# Mutating a nanobody against an integrase DNA-binding domain-containing protein

Our target was an integrase DNA-binding domain-containing protein from Pseudomonadota.

Target sequence: MALPRQKLTFERIRKFALSEGKTQAFLWDADVTSLACRATRGTKAFVFQSVYAGKTLRMTIGNINDWRIDDARAEARRLQTLIDTGIDPRIAKAEKNC

Starting nanobody: QVQLQESGGGLVQAGGSLRLSCAASGNISSDDVMGWYRQAPGKERELVAGILDEHYTGYADSVKGRFTISRDNAKNTVYLQMNSLKPEDTAVYYCAVTQIPRYGDRPPTRYWGQGTQVTVSS

A model of the two together, with the target as the first chain:
Amino acid sequence: MALPRQKLTFERIRKFALSEGKTQAFLWDADVTSLACRATRGTKAFVFQSVYAGKTLRMTIGNINDWRIDDARAEARRLQTLIDTGIDPRIAKAEKNC
Amino acid sequence: QVQLQESGGGLVQAGGSLRLSCAASGNISSDDVMGWYRQAPGKERELVAGILDEHYTGYADSVKGRFTISRDNAKNTVYLQMNSLKPEDTAVYYCAVTQIPRYGDRPPTRYWGQGTQVTVSS
Repeated sequence: MALPRQKLTFERIRKFALSEGKTQAFLWDADVTSLACRATRGTKAFVFQSVYAGKTLRMTIGNINDWRIDDARAEARRLQTLIDTGIDPRIAKAEKNC
Repeated sequence: QVQLQESGGGLVQAGGSLRLSCAASGNISSDDVMGWYRQAPGKERELVAGILDEHYTGYADSVKGRFTISRDNAKNTVYLQMNSLKPEDTAVYYCAVTQIPRYGDRPPTRYWGQGTQVTVSS
């Protein structure tokens, strides 16, 4: 049975562990449904996942050691707004940062 | 602090074309997303097309291949060229500017025009 979604916190992220035999696992945020913490071997990162043009889109936001949870939530909301206005956040983000 | 004025709506026969224009004034940037939305009677407002610039556009599936969005930053104006119009395209069309704050916790700000009626008859 999948656990109910809960608000990401520092303690929940710290305790979140990759199960034996898995290459990755996700802890999804209750506040921002497109945001998760992804655990891989030796690394945890915030990721954004949503649907763009009918297809799943996943973007890494950054390592949990470099990002506050609230800043990751703000970035996920920004990426979702780009999607909601019709703009591919992968391409538009790279171009605007230039 | 952004004001939007749509124009170019009207009555047209199915298969015809219209070009909508939306002039924006106030505090608007080339980094803001401009777009067109529509609302038919009894339906929710839906995205038609969005644009950052000529290379970054998006369209609702129902209008792809028929509608083209474009933007003139010198005039702060967004256009919607609507070809091969169908009765299903009948709606009030709204221009929008969406300002997405830089990295932070403030929500996006969206500004709407008053709308322009497009009616496509059989």

The structures here were all computed, so please take every effect on binding as a prediction too, with no measurement behind it.

## CDR2 and the far end of CDR3

We began with the starting nanobody as our template and the mutant Y56H/D105Y/T109I. The nanobody's Y56, in CDR2, lay against target I91 and E95, while its D105 and T109, in CDR3, had no lasting partners. Predicted binding stayed about the same, and the template was kept. H56 still met target I91, added A92 and hydrogen-bonded to E95, and Y105 reached target R77. But the nanobody's L52 left target I87, so gains and losses may have cancelled.

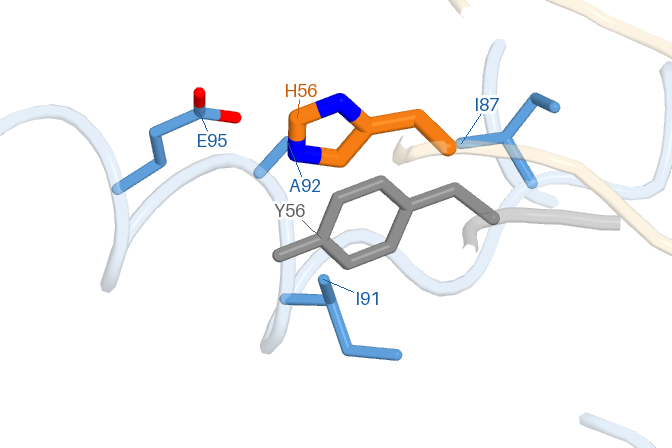
Y56H is shown with the old side chain in gray, the new one in orange, and target I87, I91, A92 and E95 in blue. The close-ups each come from a single predicted structure, whose polar contacts are dashed; only those that persist from model to model count as bonds in the text.

What about D105Y/T109I on their own, at two positions that had made no steady contact? This mutant was predicted to bind more weakly than the template. Y105 only grazed target A74 and R77, and I109 found no partner, so the contacts did not explain the drop. Comparing the two mutants suggested that H56 had offset the cost of this pair.

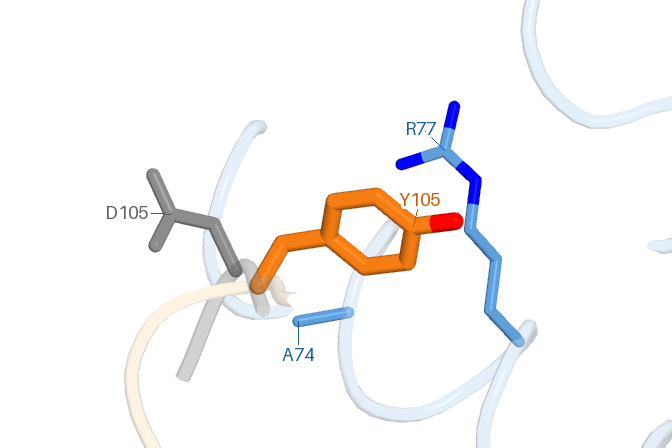
D105Y appears beside target A74 and R77.

In T98I/D105Y, the unengaged D105 changed along with T98, a CDR3 residue that rested on target T85. The pair was predicted to diminish binding. The nanobody shifted, with I98 now on target T81, Y105 brushing target D70 and R77, and the G104 backbone hydrogen-bonding to that R77. Meanwhile V33 and L52 came away from target I87, and I100 from target L82. That lost hydrophobic contact may have outweighed the gains.

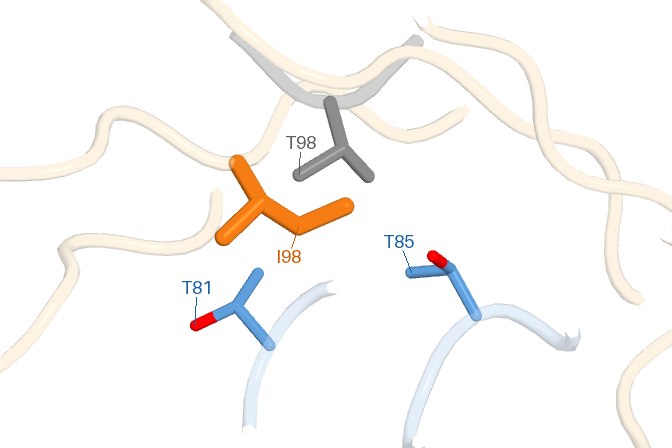
T98I is drawn with target T81 and T85.

## Around target T85, G86 and I87

Still on the starting template, we came to V33P/L52F/R110Q. V33, in CDR1, sat against target T85 and I87, L52 shared that I87, and R110 skimmed target T85. Predicted binding fell sharply, and the model could not place the nanobody reliably. Proline restricts the backbone and phenylalanine needs more room than leucine, so either might have spoiled the fit, but we had no trustworthy contacts to check.

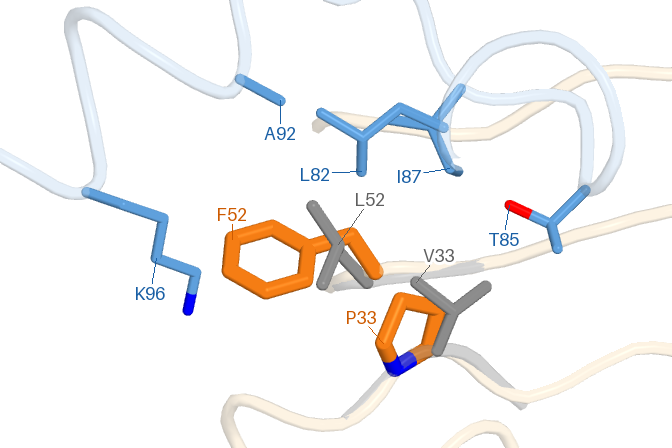
L52F and V33P are superimposed on the template's pose, with target L82, T85, I87, A92 and K96.

Y56H/R110M replaced the tyrosine lying on target I91 and E95 and the arginine at the edge of target T85. The prediction was essentially unchanged, so the template stayed. In a shifted pose, H56 touched target I91, A92 and E95 and again hydrogen-bonded to the glutamate, while M110 made no steady contact. L52 once more lost target I87, which suggested another roughly even trade.

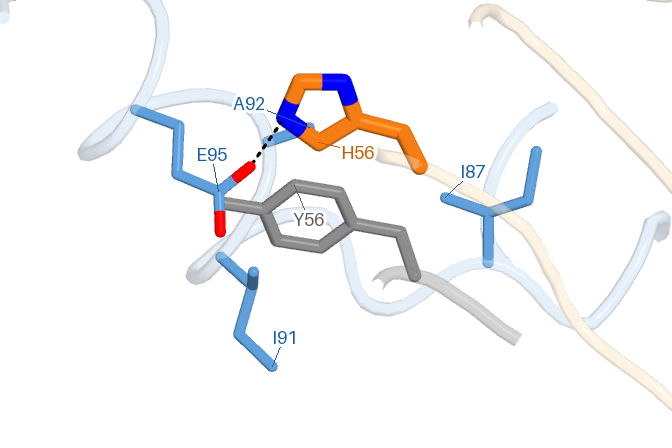
This view shows Y56H among target I87, I91, A92 and E95.

S30K/Y56H/G58A changed that same tyrosine, together with S30, which had no regular partner, and G58, which lightly touched target G86. This mutant was predicted to bind far more weakly, and no dependable pose emerged. Since H56 had been tolerated twice, suspicion fell on the other mutations. Perhaps a methyl group did not fit beside target G86, though the lysine could not be excluded.

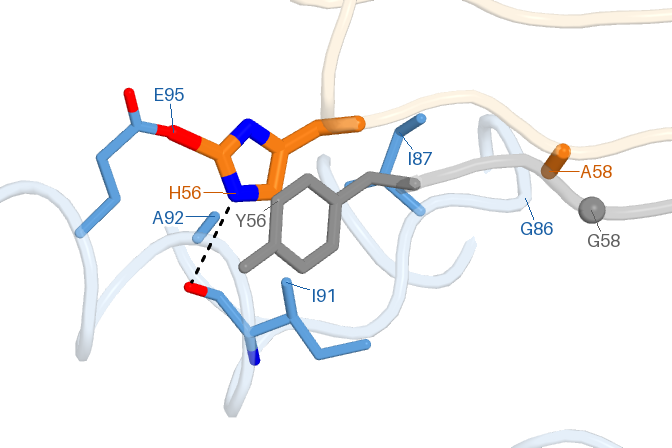
Y56H and G58A are shown with target G86, I87, I91, A92 and E95.

## Position 56 and the target loop around K93

Next came Y56R/D105F, again replacing the tyrosine on target I91 and E95 and the unpartnered aspartate in CDR3. These mutations were predicted to boost binding, and the mutant became our template. R56 lay along target I91 and K93, the nanobody's D31 formed a salt bridge with that K93, and F105 just reached target A74. Arginine beside lysine may surprise you, but both have long hydrocarbon stems that can pack together. The new salt bridge was a plausible source of the gain, although neither mutation was tested alone.

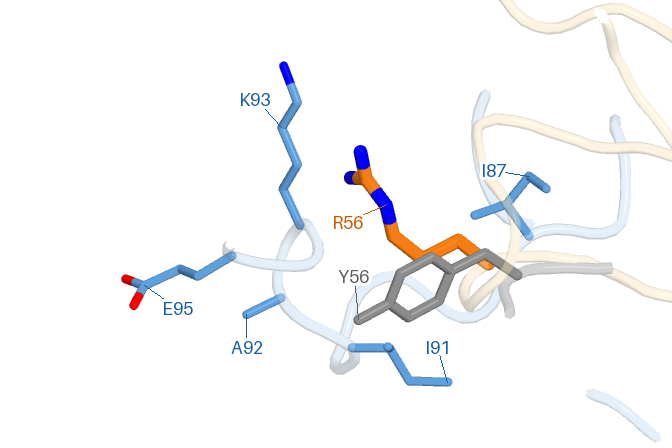
Y56R is seen with target I87, I91, A92, K93 and E95.

With R56 and F105 in place, the following mutant was V33A/D53N/R56I. V33 had contacted target T85 and I87, D53 had grazed target K93 and A94, and R56 had rested on target I91 and K93. Much weaker binding was predicted. A33 kept only target T85, N53 brushed target E95, and I56 settled on target I87, A92 and E95. The D31 salt bridge disappeared, and the new packing apparently could not make up for the losses.

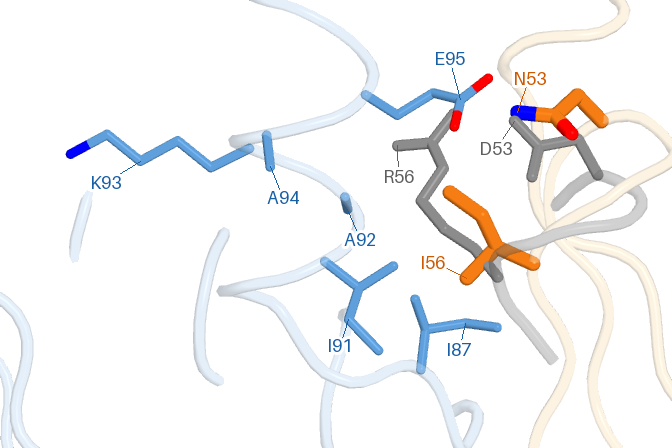
R56I and D53N appear with target I87, I91, A92, K93, A94 and E95.

R56T/I100S paired a change to the arginine on target I91 and K93 with one in CDR3, where I100 lay across the target's helical residues R78, T81 and L82. Together they were predicted to diminish binding greatly. T56 held only target I91, and S100 scarcely reached target R78 and T81. The D31 salt bridge went, as did the contacts of V33 and L52 with target I87. New hydrogen bonds, from Y37 and G50 to the backbone of target D84 and T85 respectively, seemed poor compensation for shortening both side chains.

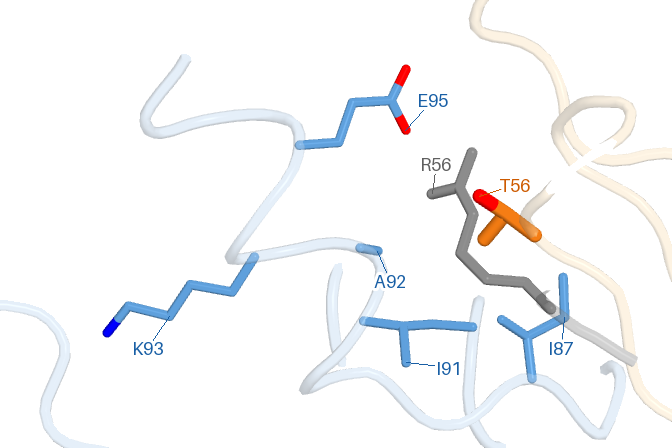
R56T is drawn alongside target I87, I91, A92, K93 and E95.

R56S/Y103T also removed the arginine from target I91 and K93, this time with a tyrosine that had no steady contact. The mutant was predicted to bind more weakly than the template. S56 made only glancing contact with target I87, I91 and A92. The D31 salt bridge was lost again, L52 left target I87, and I100 left target L82. Serine was probably too short to support the arrangement that arginine allowed.

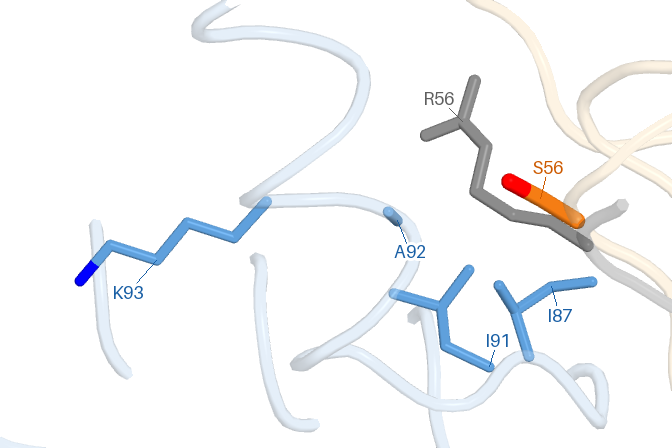
Here R56S is shown with target I87, I91, A92 and K93.

## CDR3 along the target's helical face

In L52I/T57M/I100A, the residues replaced were L52, on target I87, T57, loosely touching target Y52, G86 and I87, and I100, on target R78, T81 and L82. The prediction was a large loss of binding. I52 kept target I87 and M57 stayed peripheral, but A100 retained only a faint touch on target R78. With the D31 salt bridge intact, lost packing at position 100 was the likeliest cause, though the CDR2 mutations could have contributed.

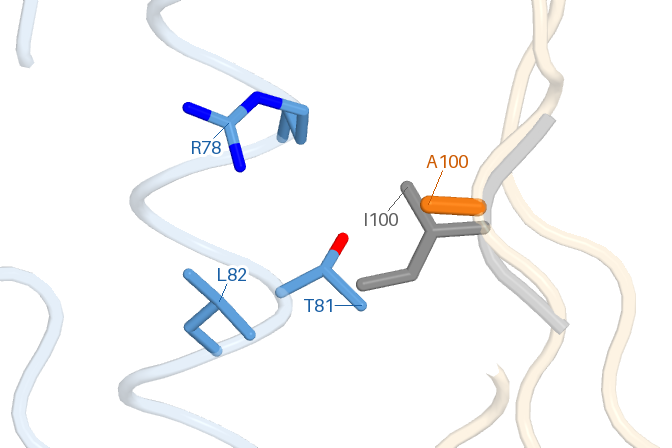
I100A is pictured with target R78, T81 and L82.

R56Y/I100F/P101S put aromatic rings in place of the arginine on target I91 and K93 and the isoleucine on target R78, T81 and L82, and replaced a proline with no lasting partner. This combination was predicted to bind far more weakly. Y56 lay on target I91 and E95, hydrogen-bonding to the latter, F100 kept target R78 and T81 but missed L82, and S101 grazed target A74. The G104 backbone gained hydrogen bonds to target D70. Presumably it mattered more that D31 lost its salt bridge and that V33 and L52 left target I87.

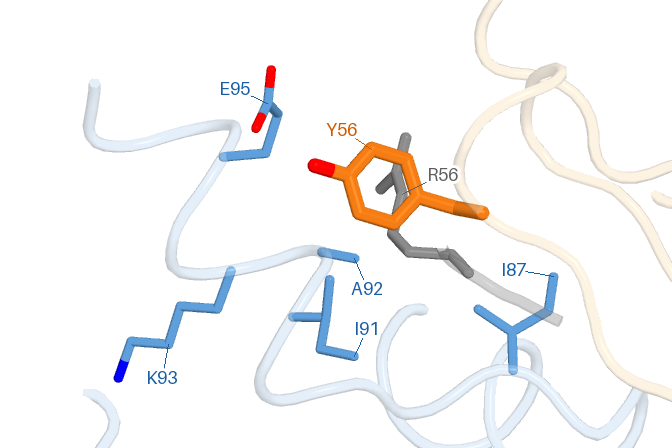
R56Y appears among target I87, I91, A92, K93 and E95.

Then came V33A/T98I/I100S. In the template, V33 touched target T85 and I87, T98 shared that T85, and I100 covered target R78, T81 and L82. The mutations were predicted to diminish binding severely, leaving the pose too uncertain to read. A33 and S100 had each appeared in a mutant with a large predicted loss, so shrinking both hydrophobic residues was a reasonable suspect.

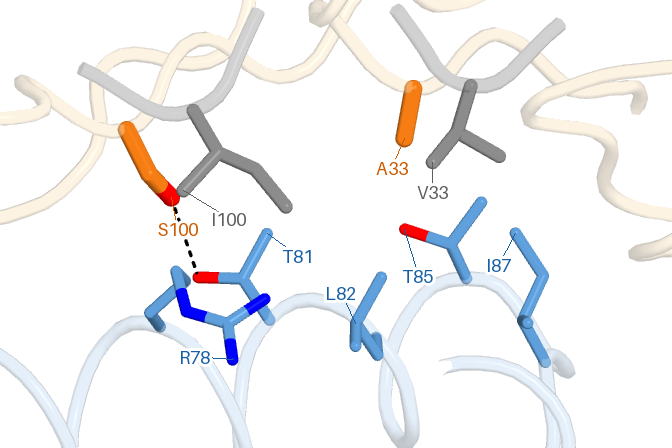
I100S and V33A are shown with target R78, T81, L82, T85 and I87.

D53N/T98S took the charge from a residue grazing target K93 and A94, and a methyl group from one resting on target T85. Binding was predicted to be much weaker. N53 had no steady partner, and S98 only skimmed target T81 and T85. R56 gained target A92 and a salt bridge to target E95, but D31 lost its own bridge, and V33 and L52 lost target I87. Keeping R56 was thus no guarantee of the D31 bridge, which may also have relied on D53 or on packing at position 98.

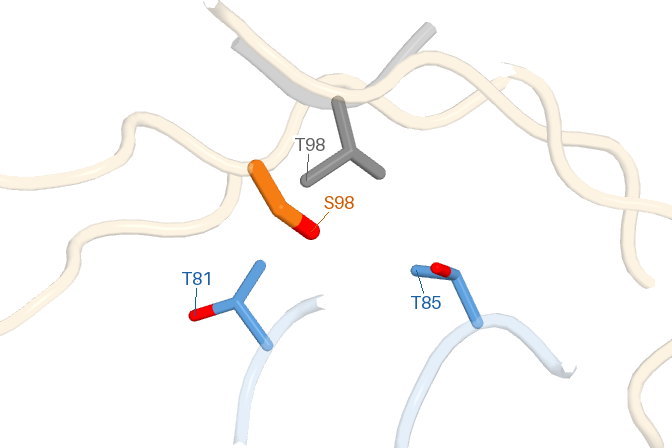
T98S is seen next to target T81 and T85.

T98I/P101S/F105Y stayed within CDR3, where T98 sat on target T85, P101 had no regular contact and F105 brushed target A74. This mutant was predicted to bind more tightly and took over as the template. I98 moved onto target T81, S101 lightly touched target A74, and the Y105 backbone hydrogen-bonded to target D70. In CDR2, L52 gained target L82, and D53 settled against target A94 and hydrogen-bonded to its backbone. These gains apparently outweighed the contacts that V33, I100 and P108 lost with target I87, L82 and T81, respectively. Remember that I98 with Y105 had lowered predicted binding in the starting nanobody. Their value probably depended on R56, S101 or both.

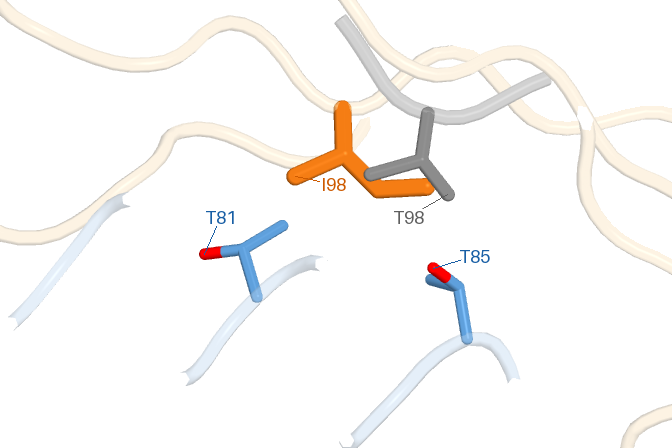
This close-up shows T98I with target T81 and T85.

From that template came Y59H/I98F/R102G. Y59 had grazed target G86, I98 had rested on target T81, and R102 had just reached target A74. A steep fall in binding was predicted, and the template stood. F98 spanned target T81 and T85, H59 and G102 had no lasting partners, and Y105 gained packing on target D70 and a hydrogen bond to target D71. R56 also moved clear of the like-charged target R78. However, D53 stopped packing against target A94, and G104 lost its bond to the backbone of target D70. The bulkier ring or the more flexible glycine might have unsettled CDR3, but the effects could not be separated.

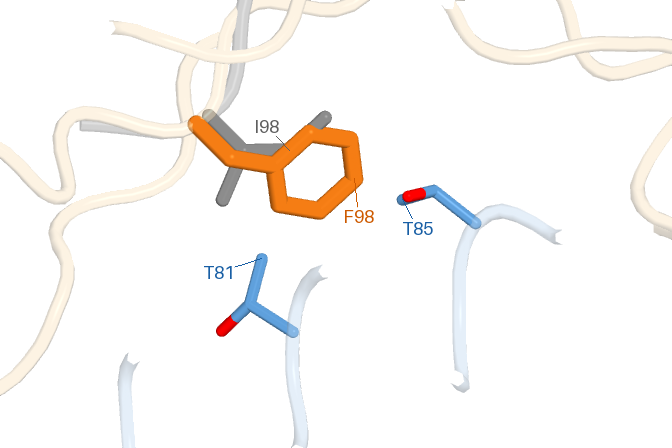
I98F is drawn beside target T81 and T85.

## The interface as a whole

The best design overall carried Y56R/T98I/P101S/D105Y and was predicted to bind far more tightly than the starting nanobody, with a confidently modelled interface.

Final nanobody: QVQLQESGGGLVQAGGSLRLSCAASGNISSDDVMGWYRQAPGKERELVAGILDEHRTGYADSVKGRFTISRDNAKNTVYLQMNSLKPEDTAVYYCAVIQISRYGYRPPTRYWGQGTQVTVSS

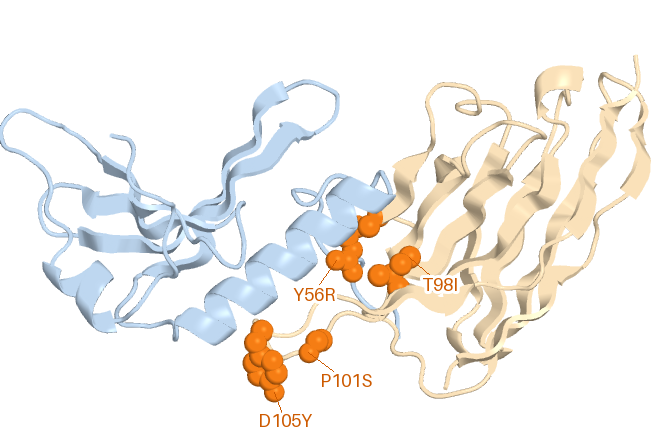
The whole final complex shows the target in pale blue and the nanobody in pale orange, with side chains that differ from the start as orange spheres.

So what did this target want? Along its helical face, the predictions favored medium-sized hydrophobic side chains: I100 on target R78 and T81, I98 on target T81, L52 on target L82, and V33 and framework L47 on target T85. Isoleucine at 98 was favored only in the company of R56, S101 and Y105. Further along CDR3, the backbone supplied the hydrogen bonds, from G104 to target D70 and R77 and from Y105 to target D70.

At the target's loop, the predictions favored a long, positive arginine at 56 against target I91, A92 and K93, despite its closeness to target R78. They also favored an acidic D31 paired with target K93, and the polar D53 and H55 against target A94.

They argued against replacing R56 once it was in place, against small or aromatic residues at 100, and against alanine or proline at 33 or asparagine at 53, although each warning came from combined mutations. Above all, they favored keeping the helical packing and the D31 salt bridge together, since new contacts elsewhere never rescued a mutant that had lost that bridge.